# Nanobody substitutions against dihydrodipicolinate reductase

Target, dihydrodipicolinate reductase from Rhodobacterales: MSRLFKTLSLSAAVFGLLATSALAEGFQRVEDEANFVKLVKDRDLKRFGIRLQVSDSGQIVGRAFGQDVTGKWDWQNGFFCRDLYLSGKALDPDNCQLVEVRGNTVRFTSDMGRGDSAALRIE

Starting nanobody: QLQLVESGGGLVQAGGSLRLSCTASGSSKLMGWFRQGPGKEREFVASIKVATGSTYYVDSVKGRFTISRDNAKNTLYLQMNSLKSEDTAVYYCAAANIGSILGIDHWGKGTRVTVSS

Folding the sequences together gives this model.
């Protein structure tokens, strides 16, 4: 009686209930410049009111809150380091950002991951 | 989490004025107003850089609308004068995080403005 119950429960429940799913993965760090470029090259990074492009040539261009965004970036020791300008005026010079990805969402966190975050869709 | 609450919308005659308010629960470096008219996509209206007070306006509202901020109340304003029927929209307050690459952190639920002729 107990042996038959254990056998049926183990066979049916274990195989039938264990489904692998990748849908619930959290953000993963992007440590390699080549992988970062593959994510963003020739794509828009977007939230409503904001559209940016990050080129493999080290440029940032776009629009935010009706104004032109420009900037420069380079990859340093696993961080995205950049300068940003809004309508030609400096916003936040020389900040290095932790980069993470989850599906089609990229997240940038200032001060090498200790500061503020912004998440944008990759389209 | 930053929260944004708009108020001050209503029904107003063409040529009239309204003042919209947006109270923020925290600080942000770039704030602005967007609007969505009937059957239209949401569009930019005005923005202000909090630290410097620098403002920017879409051409259709220049000279009629004034964006401002009260630092003590952490409140963003949009003074709307000489209102036209095409200004009829739901007006949204927005704030952007500019310490990172840029992203809109938060939106309000909006406040409705109806301009009657």

The site spans several target strands and their adjoining loops. Target F65, on one loop, is surrounded by binder L30, F34, F44, S47, A94, A96 and I104, while target F48 meets binder F34, R42 and W107. The nanobody's CDR3 loop reaches across the strands and sets I101 against target L52, F80 and F108. Polar target residues, including Q67, R82, Q97 and D116, accompany these hydrophobic patches.

Residues are numbered sequentially along each chain, not by an antibody scheme. All structures and outcomes here are computed predictions, and real binding may differ.

## Trial 1: A96->G, N97->E

With A96->G and N97->E at the start of CDR3, predicted affinity decreases. In the starting design, binder A96 rests on target F65, and binder N97 touches target D116 and hydrogen-bonds to the backbone of S117. The variant cannot be placed reliably, so its contacts are unknown. Glycine may loosen the loop, and glutamate may repel target D116. The starting design remains the running best.

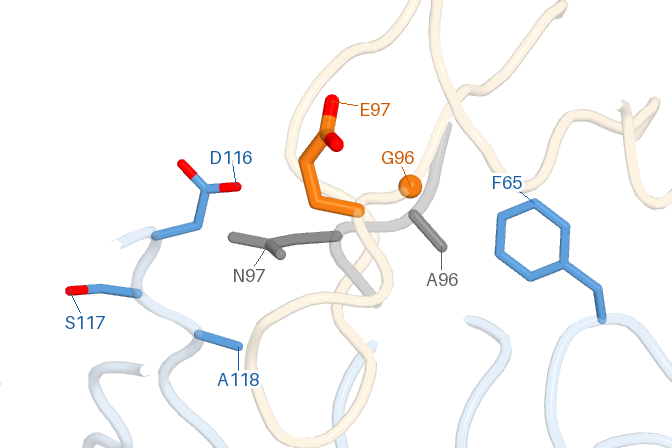
A96->G and N97->E, with old side chains gray, new ones orange, and target F65, D116 and S117 blue. Each close-up shows one of several predicted models, with close polar atoms joined by dashes; the text counts only contacts that most of the models share.

## Trial 2: A96->L, G99->R

The CDR3 substitutions A96->L and G99->R increase predicted affinity. Leucine keeps alanine's contact with target F65 and also reaches A64. Where glycine makes backbone hydrogen bonds to target R82 and Q97, arginine forms salt bridges with target D92 and D111. Fuller hydrophobic packing and a charge suited to this acidic patch could both contribute. Both substitutions enter the running best.

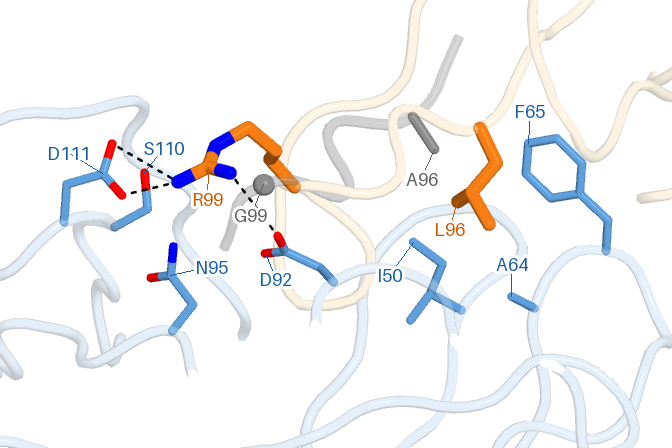
A96->L and G99->R with target A64, F65, D92 and D111.

## Trial 3: L30->S, R99->S

When L30->S is paired with R99->S, predicted affinity decreases sharply. Binder L30, in CDR1, lies against target A64, F65, Q67 and L86, whereas serine finds no lasting partner. Binder S99 still touches target D92 but cannot make either salt bridge, and the nanobody shifts on the target. Losing packing and charge pairing together probably accounts for the drop, and neither serine is kept.

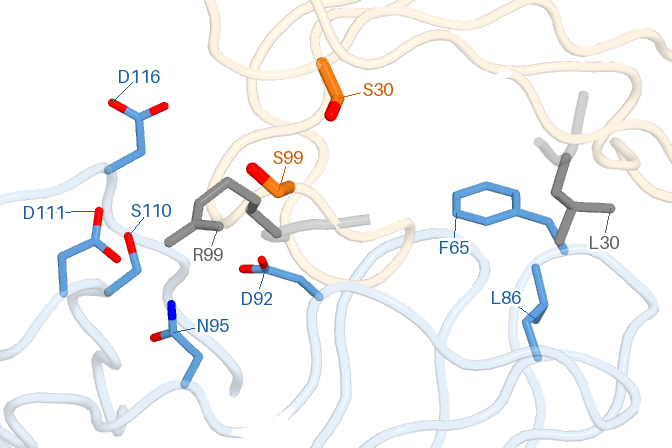
L30->S and R99->S shown with target F65, L86, D92 and D111.

## Trial 4: Y56->N

On its own, Y56->N decreases predicted affinity. The tyrosine, just past CDR2, lies against target G66, and asparagine replaces that packing with a hydrogen bond to the same residue's backbone. Glycine leaves the backbone exposed, and a broad ring seems to suit that surface better than a small polar group does. Tyrosine stays.

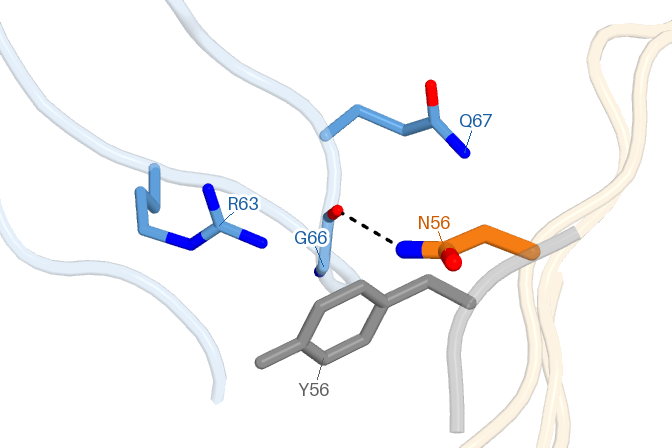
Y56->N beside target R63, G66 and Q67.

## Trial 5: G32->W, L96->M

A large decrease in predicted affinity follows G32->W and L96->M. Beforehand, binder G32 only grazes target F65, while binder L96 contacts target A64 and F65. No dependable pose emerges for the variant. Tryptophan may be too bulky for the crowded space around target F65, though an effect of methionine cannot be excluded. The running best is unchanged.

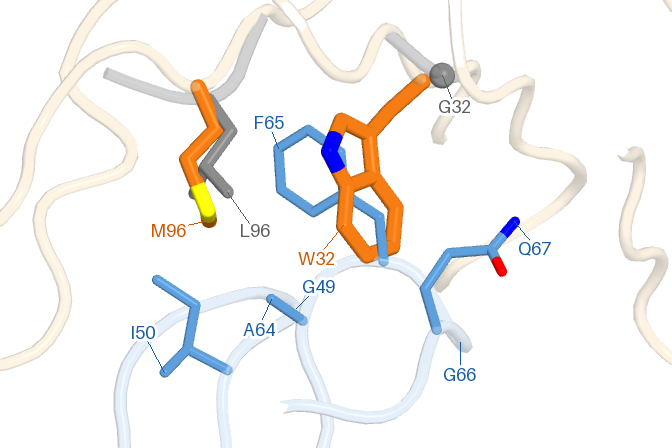
G32->W and L96->M laid onto the earlier design's pose, with target I50, A64 and F65.

## Trial 6: K49->V

Predicted affinity increases with K49->V in CDR2. Lysine touches target Q67 and L86 and hydrogen-bonds to S87; valine keeps the packing without the bond. Nearby, binder A51 now meets target K89, and binder S54 gains hydrogen bonds to target Q67. A compact, uncharged side chain may let CDR2 settle closer, especially near the positive target K89. Valine is carried forward.

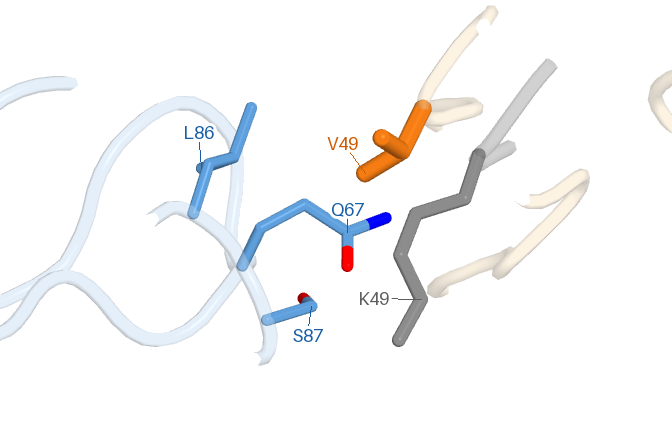
K49->V next to target Q67, L86 and S87.

## Trial 7: K29->W, V49->D

Together, K29->W and V49->D decrease predicted affinity. In CDR1, lysine only skims target L86 and L91, and tryptophan makes fuller contact with L91. Aspartate hydrogen-bonds to target S87 but gives up valine's packing against target Q67 and L86, and binder S54 loses a bond to Q67. The lost packing may outweigh the gains, although neither substitution is tested alone. Both are discarded.

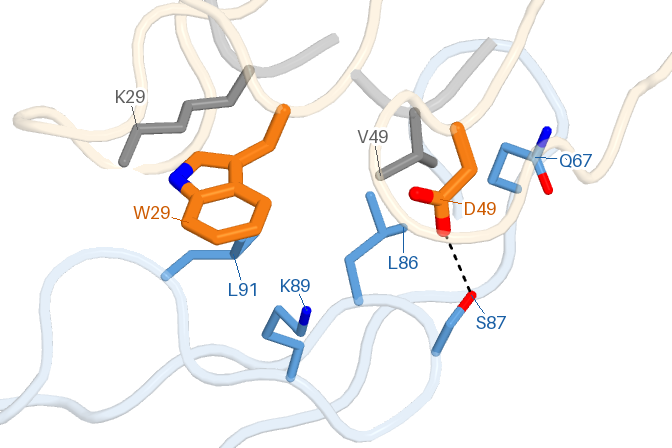
K29->W and V49->D with target Q67, L86, S87 and L91.

## Trial 8: S28->A, S54->T

Combining S28->A with S54->T increases predicted affinity. Binder position 28, in CDR1, has no persistent target contact as either residue. In CDR2, threonine retains the backbone hydrogen bond to target Q67 but loses serine's second bond to it. Farther away, binder I104 gains contact with target I50. These small changes do not clearly explain the improvement. The pair joins the running best.

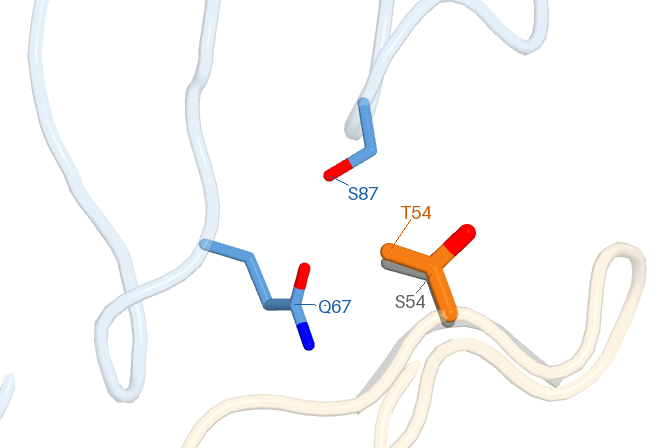
S54->T near target Q67 and S87.

## Trial 9: V49->R, G103->A

With V49->R and G103->A, predicted affinity decreases steeply. Arginine touches target L86 and K89 and bonds to the L86 backbone, but lacks valine's contact with target Q67. In CDR3, alanine presses on target A118, which glycine only brushes, and binder I104 loses target I50. Positive charge beside target K89 may be unfavorable, or the loop may need glycine's flexibility. Neither substitution is retained.

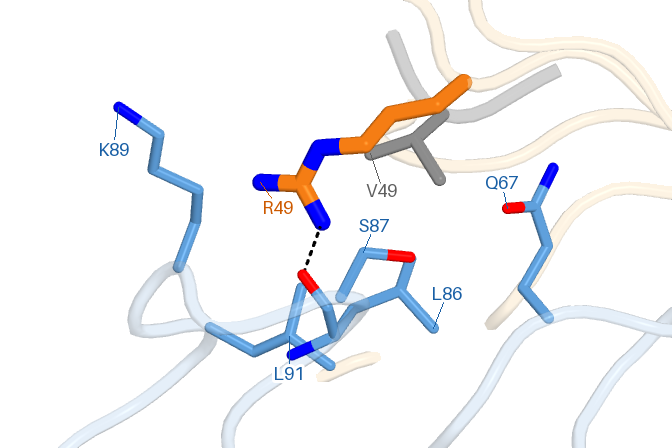
V49->R alongside target Q67, L86 and K89.

## Trial 10: L30->F, S100->Y

The substitutions L30->F and S100->Y greatly decrease predicted affinity. Phenylalanine keeps leucine's contacts with target A64, F65 and L86 and adds Q67. Tyrosine meets target S110 in place of serine's partners, S117 and A118, while binder L102 trades target I50 and V69 for F108. The larger rings may disturb how the loops sit, even as they make new contacts. The running best stands.

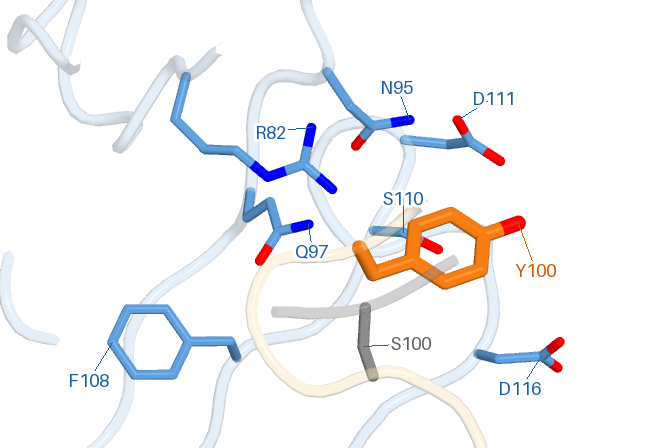
S100->Y with target R82, F108, S110 and D116.

## Trial 11: L30->S, I98->A

Pairing L30->S with I98->A brings a large decrease in predicted affinity. Serine hydrogen-bonds to target Q67 but abandons leucine's packing against A64, F65 and L86. In CDR3, alanine still touches target L91, as isoleucine does. Both variants containing binder S30 fare badly, which suggests that this patch favors a hydrophobic partner, though each carries a second change. The pair is dropped.

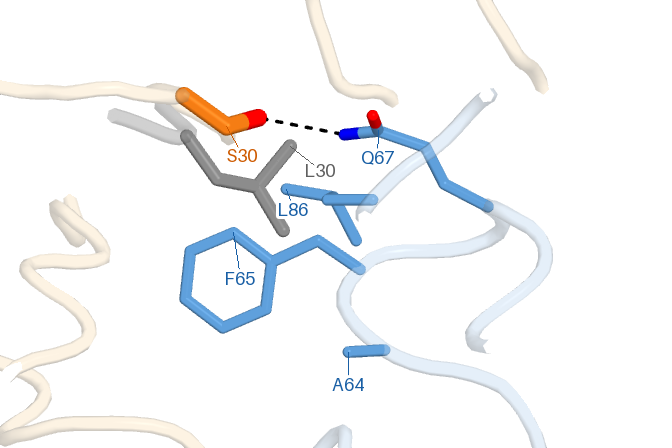
L30->S shown with target A64, F65, Q67 and L86.

## Trial 12: L96->S, N97->D

After L96->S and N97->D, predicted affinity decreases. Binder L96 sits against target I50 and F65, while serine holds no stable contact. Binder N97 has only marginal contact with target D116, and aspartate puts a negative charge close to that acid. Lost packing and repulsion are both plausible costs, and neither change is kept.

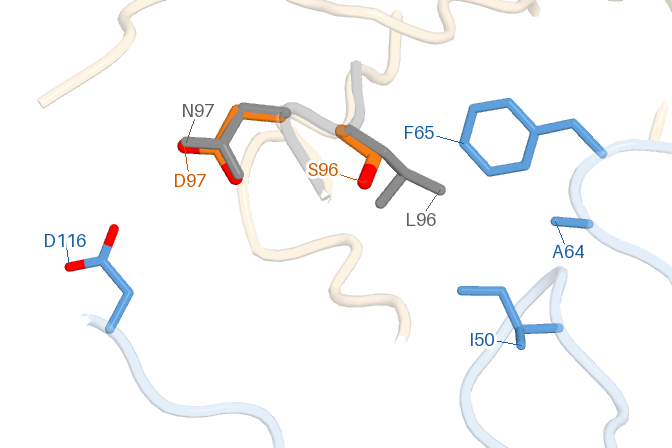
L96->S and N97->D near target I50, F65 and D116.

## Trial 13: Y56->F

Y56->F leaves predicted affinity essentially unchanged. Phenylalanine covers target G66 as tyrosine does. Some CDR3 contacts rearrange, with binder I104 leaving target F48, I50 and F65 for D116. Taken with Y56->N, this suggests that the ring matters more than the hydroxyl. The running best keeps tyrosine.

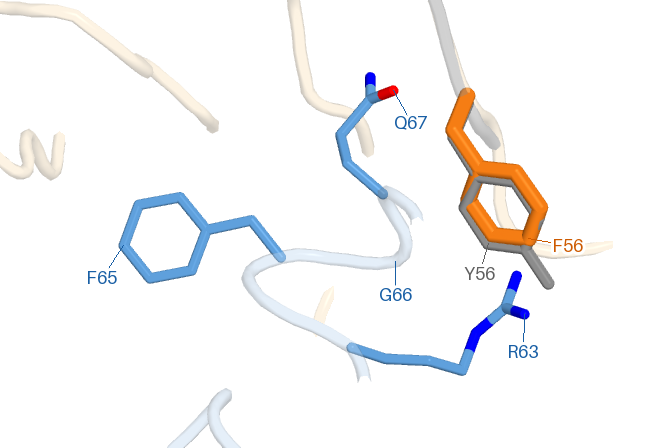
Y56->F beside target F65, G66 and Q67.

## Trial 14: L30->W, G32->I

When L30->W accompanies G32->I, predicted affinity decreases strongly. Tryptophan adds target Q67 to leucine's contacts, and isoleucine meets target F65 more fully than glycine does. However, binder F34, F44 and S47 lose their packing against target G49, G66 and F65, respectively. Extra bulk probably pries open an already fitted pocket around target F65. Both substitutions are set aside.

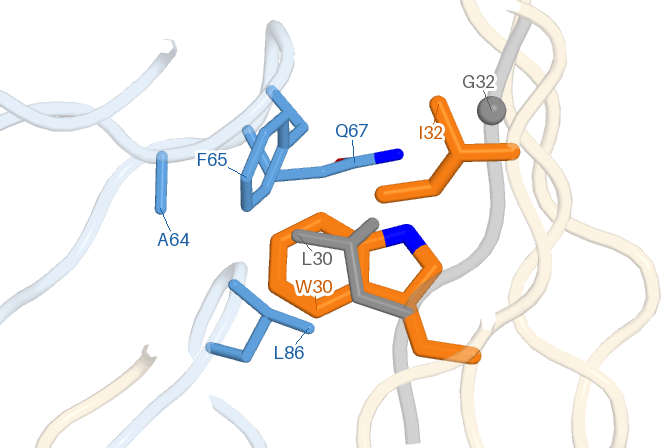
L30->W and G32->I with target A64, F65, Q67 and L86.

## Trial 15: S47->N, G103->M

S47->N and G103->M together decrease predicted affinity by a wide margin. At the base of CDR2, asparagine preserves serine's hydrogen bonds to target Q67 and the F65 backbone, but not its packing against F65. Binder L30 also loses target A64 and F65. Methionine contacts target A118, as alanine at binder position 103 does in trial 9. Either position may have little room for a larger residue, and neither change is adopted.

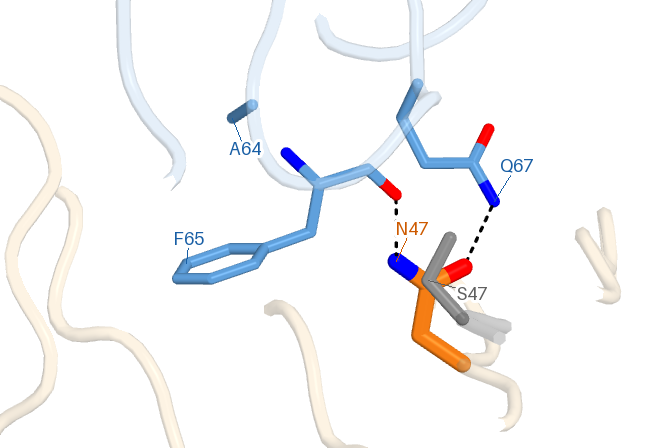
S47->N next to target A64, F65 and Q67.

## Trial 16: R99->E, L102->R

With R99->E and L102->R in CDR3, predicted affinity decreases. Glutamate forfeits the salt bridges to target D92 and D111 and places a like charge beside D92. Binder R102 forms a salt bridge with target D116 but vacates leucine's hydrophobic patch of target I50, L52 and V69. One new ion pair apparently cannot repay these losses. The running best remains as it is.

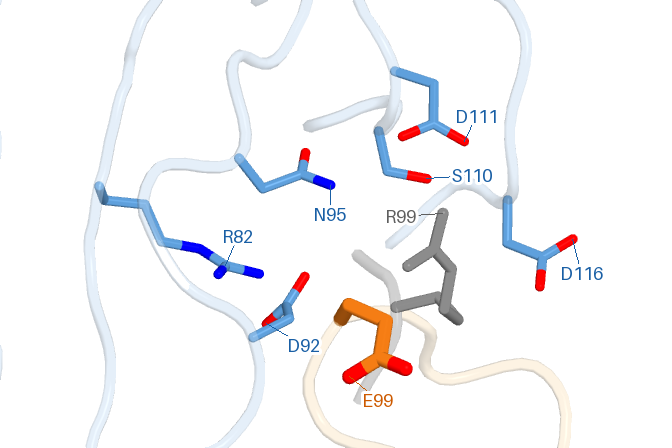
R99->E with target R82, D92, D111 and D116.

## Trial 17: I98->M, S100->G

The combination of I98->M and S100->G holds predicted affinity about level. Methionine touches target L86 in place of isoleucine's partner, L91, and glycine gives up serine's contacts with target S117 and A118. Both new residues make backbone hydrogen bonds to target R82, while binder R99 loses its own to target R82 and Q97. The loop seems to exchange one set of contacts for a comparable one. The pair is not carried forward.

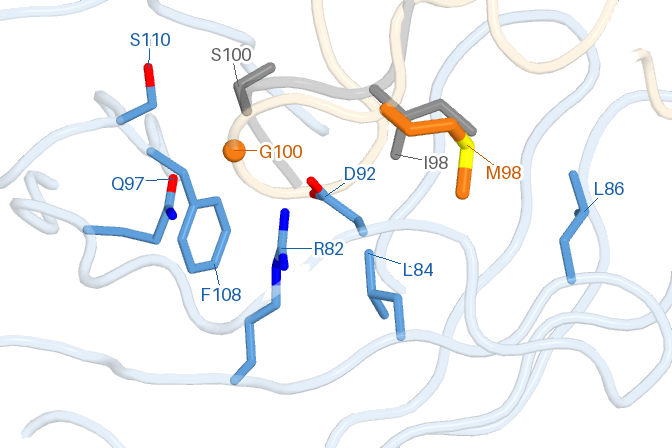
I98->M and S100->G near target R82, L86 and Q97.

## The final design

The overall best is the design from trial 8: QLQLVESGGGLVQAGGSLRLSCTASGSAKLMGWFRQGPGKEREFVASIVVATGTTYYVDSVKGRFTISRDNAKNTLYLQMNSLKSEDTAVYYCAALNIRSILGIDHWGKGTRVTVSS

It carries S28->A, K49->V, S54->T, A96->L and G99->R. Its predicted affinity is far higher than that of the starting nanobody, and its interface is modelled with confidence.

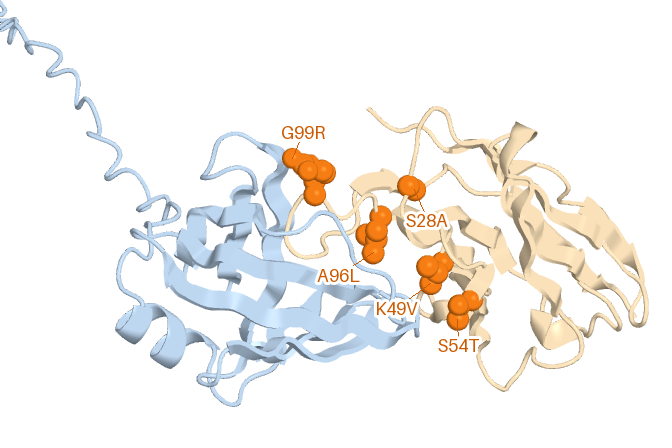
The whole final complex, with the target pale blue, the binder pale orange and side chains that differ from the start as orange spheres.

## What this target wants from a binder

The predictions favor a snug, largely hydrophobic pocket around target F65. Binder L30 and L96 line it alongside F34 and F44, with small residues at binder positions 32 and 47. In and near CDR2, they favor a compact nonpolar residue at 49 and an aromatic ring at 56, the two preferences supported by single substitutions. Binder A28 and T54 help as a pair, for unclear reasons.

In CDR3, the favored design sets R99 against target D92 and D111 and lays hydrophobic I101 and L102 on the target strands. Binder I101 is never varied, nor are F34, R42 and W107 around target F48, so their roles rest on modelled contacts alone. Binder positions 98 and 100 tolerate at least the methionine and glycine pair.

Mostly on the evidence of paired substitutions, the predictions disfavor serine or an aromatic ring at binder position 30, glycine or serine at 96, and added bulk at 32, 47 or 103. They also disfavor tyrosine at 100, charge at 49 or 102, and acidic residues at 97 or 99, which face target aspartates. Variants that trade hydrophobic packing for a new hydrogen bond or salt bridge generally have lower predicted affinity.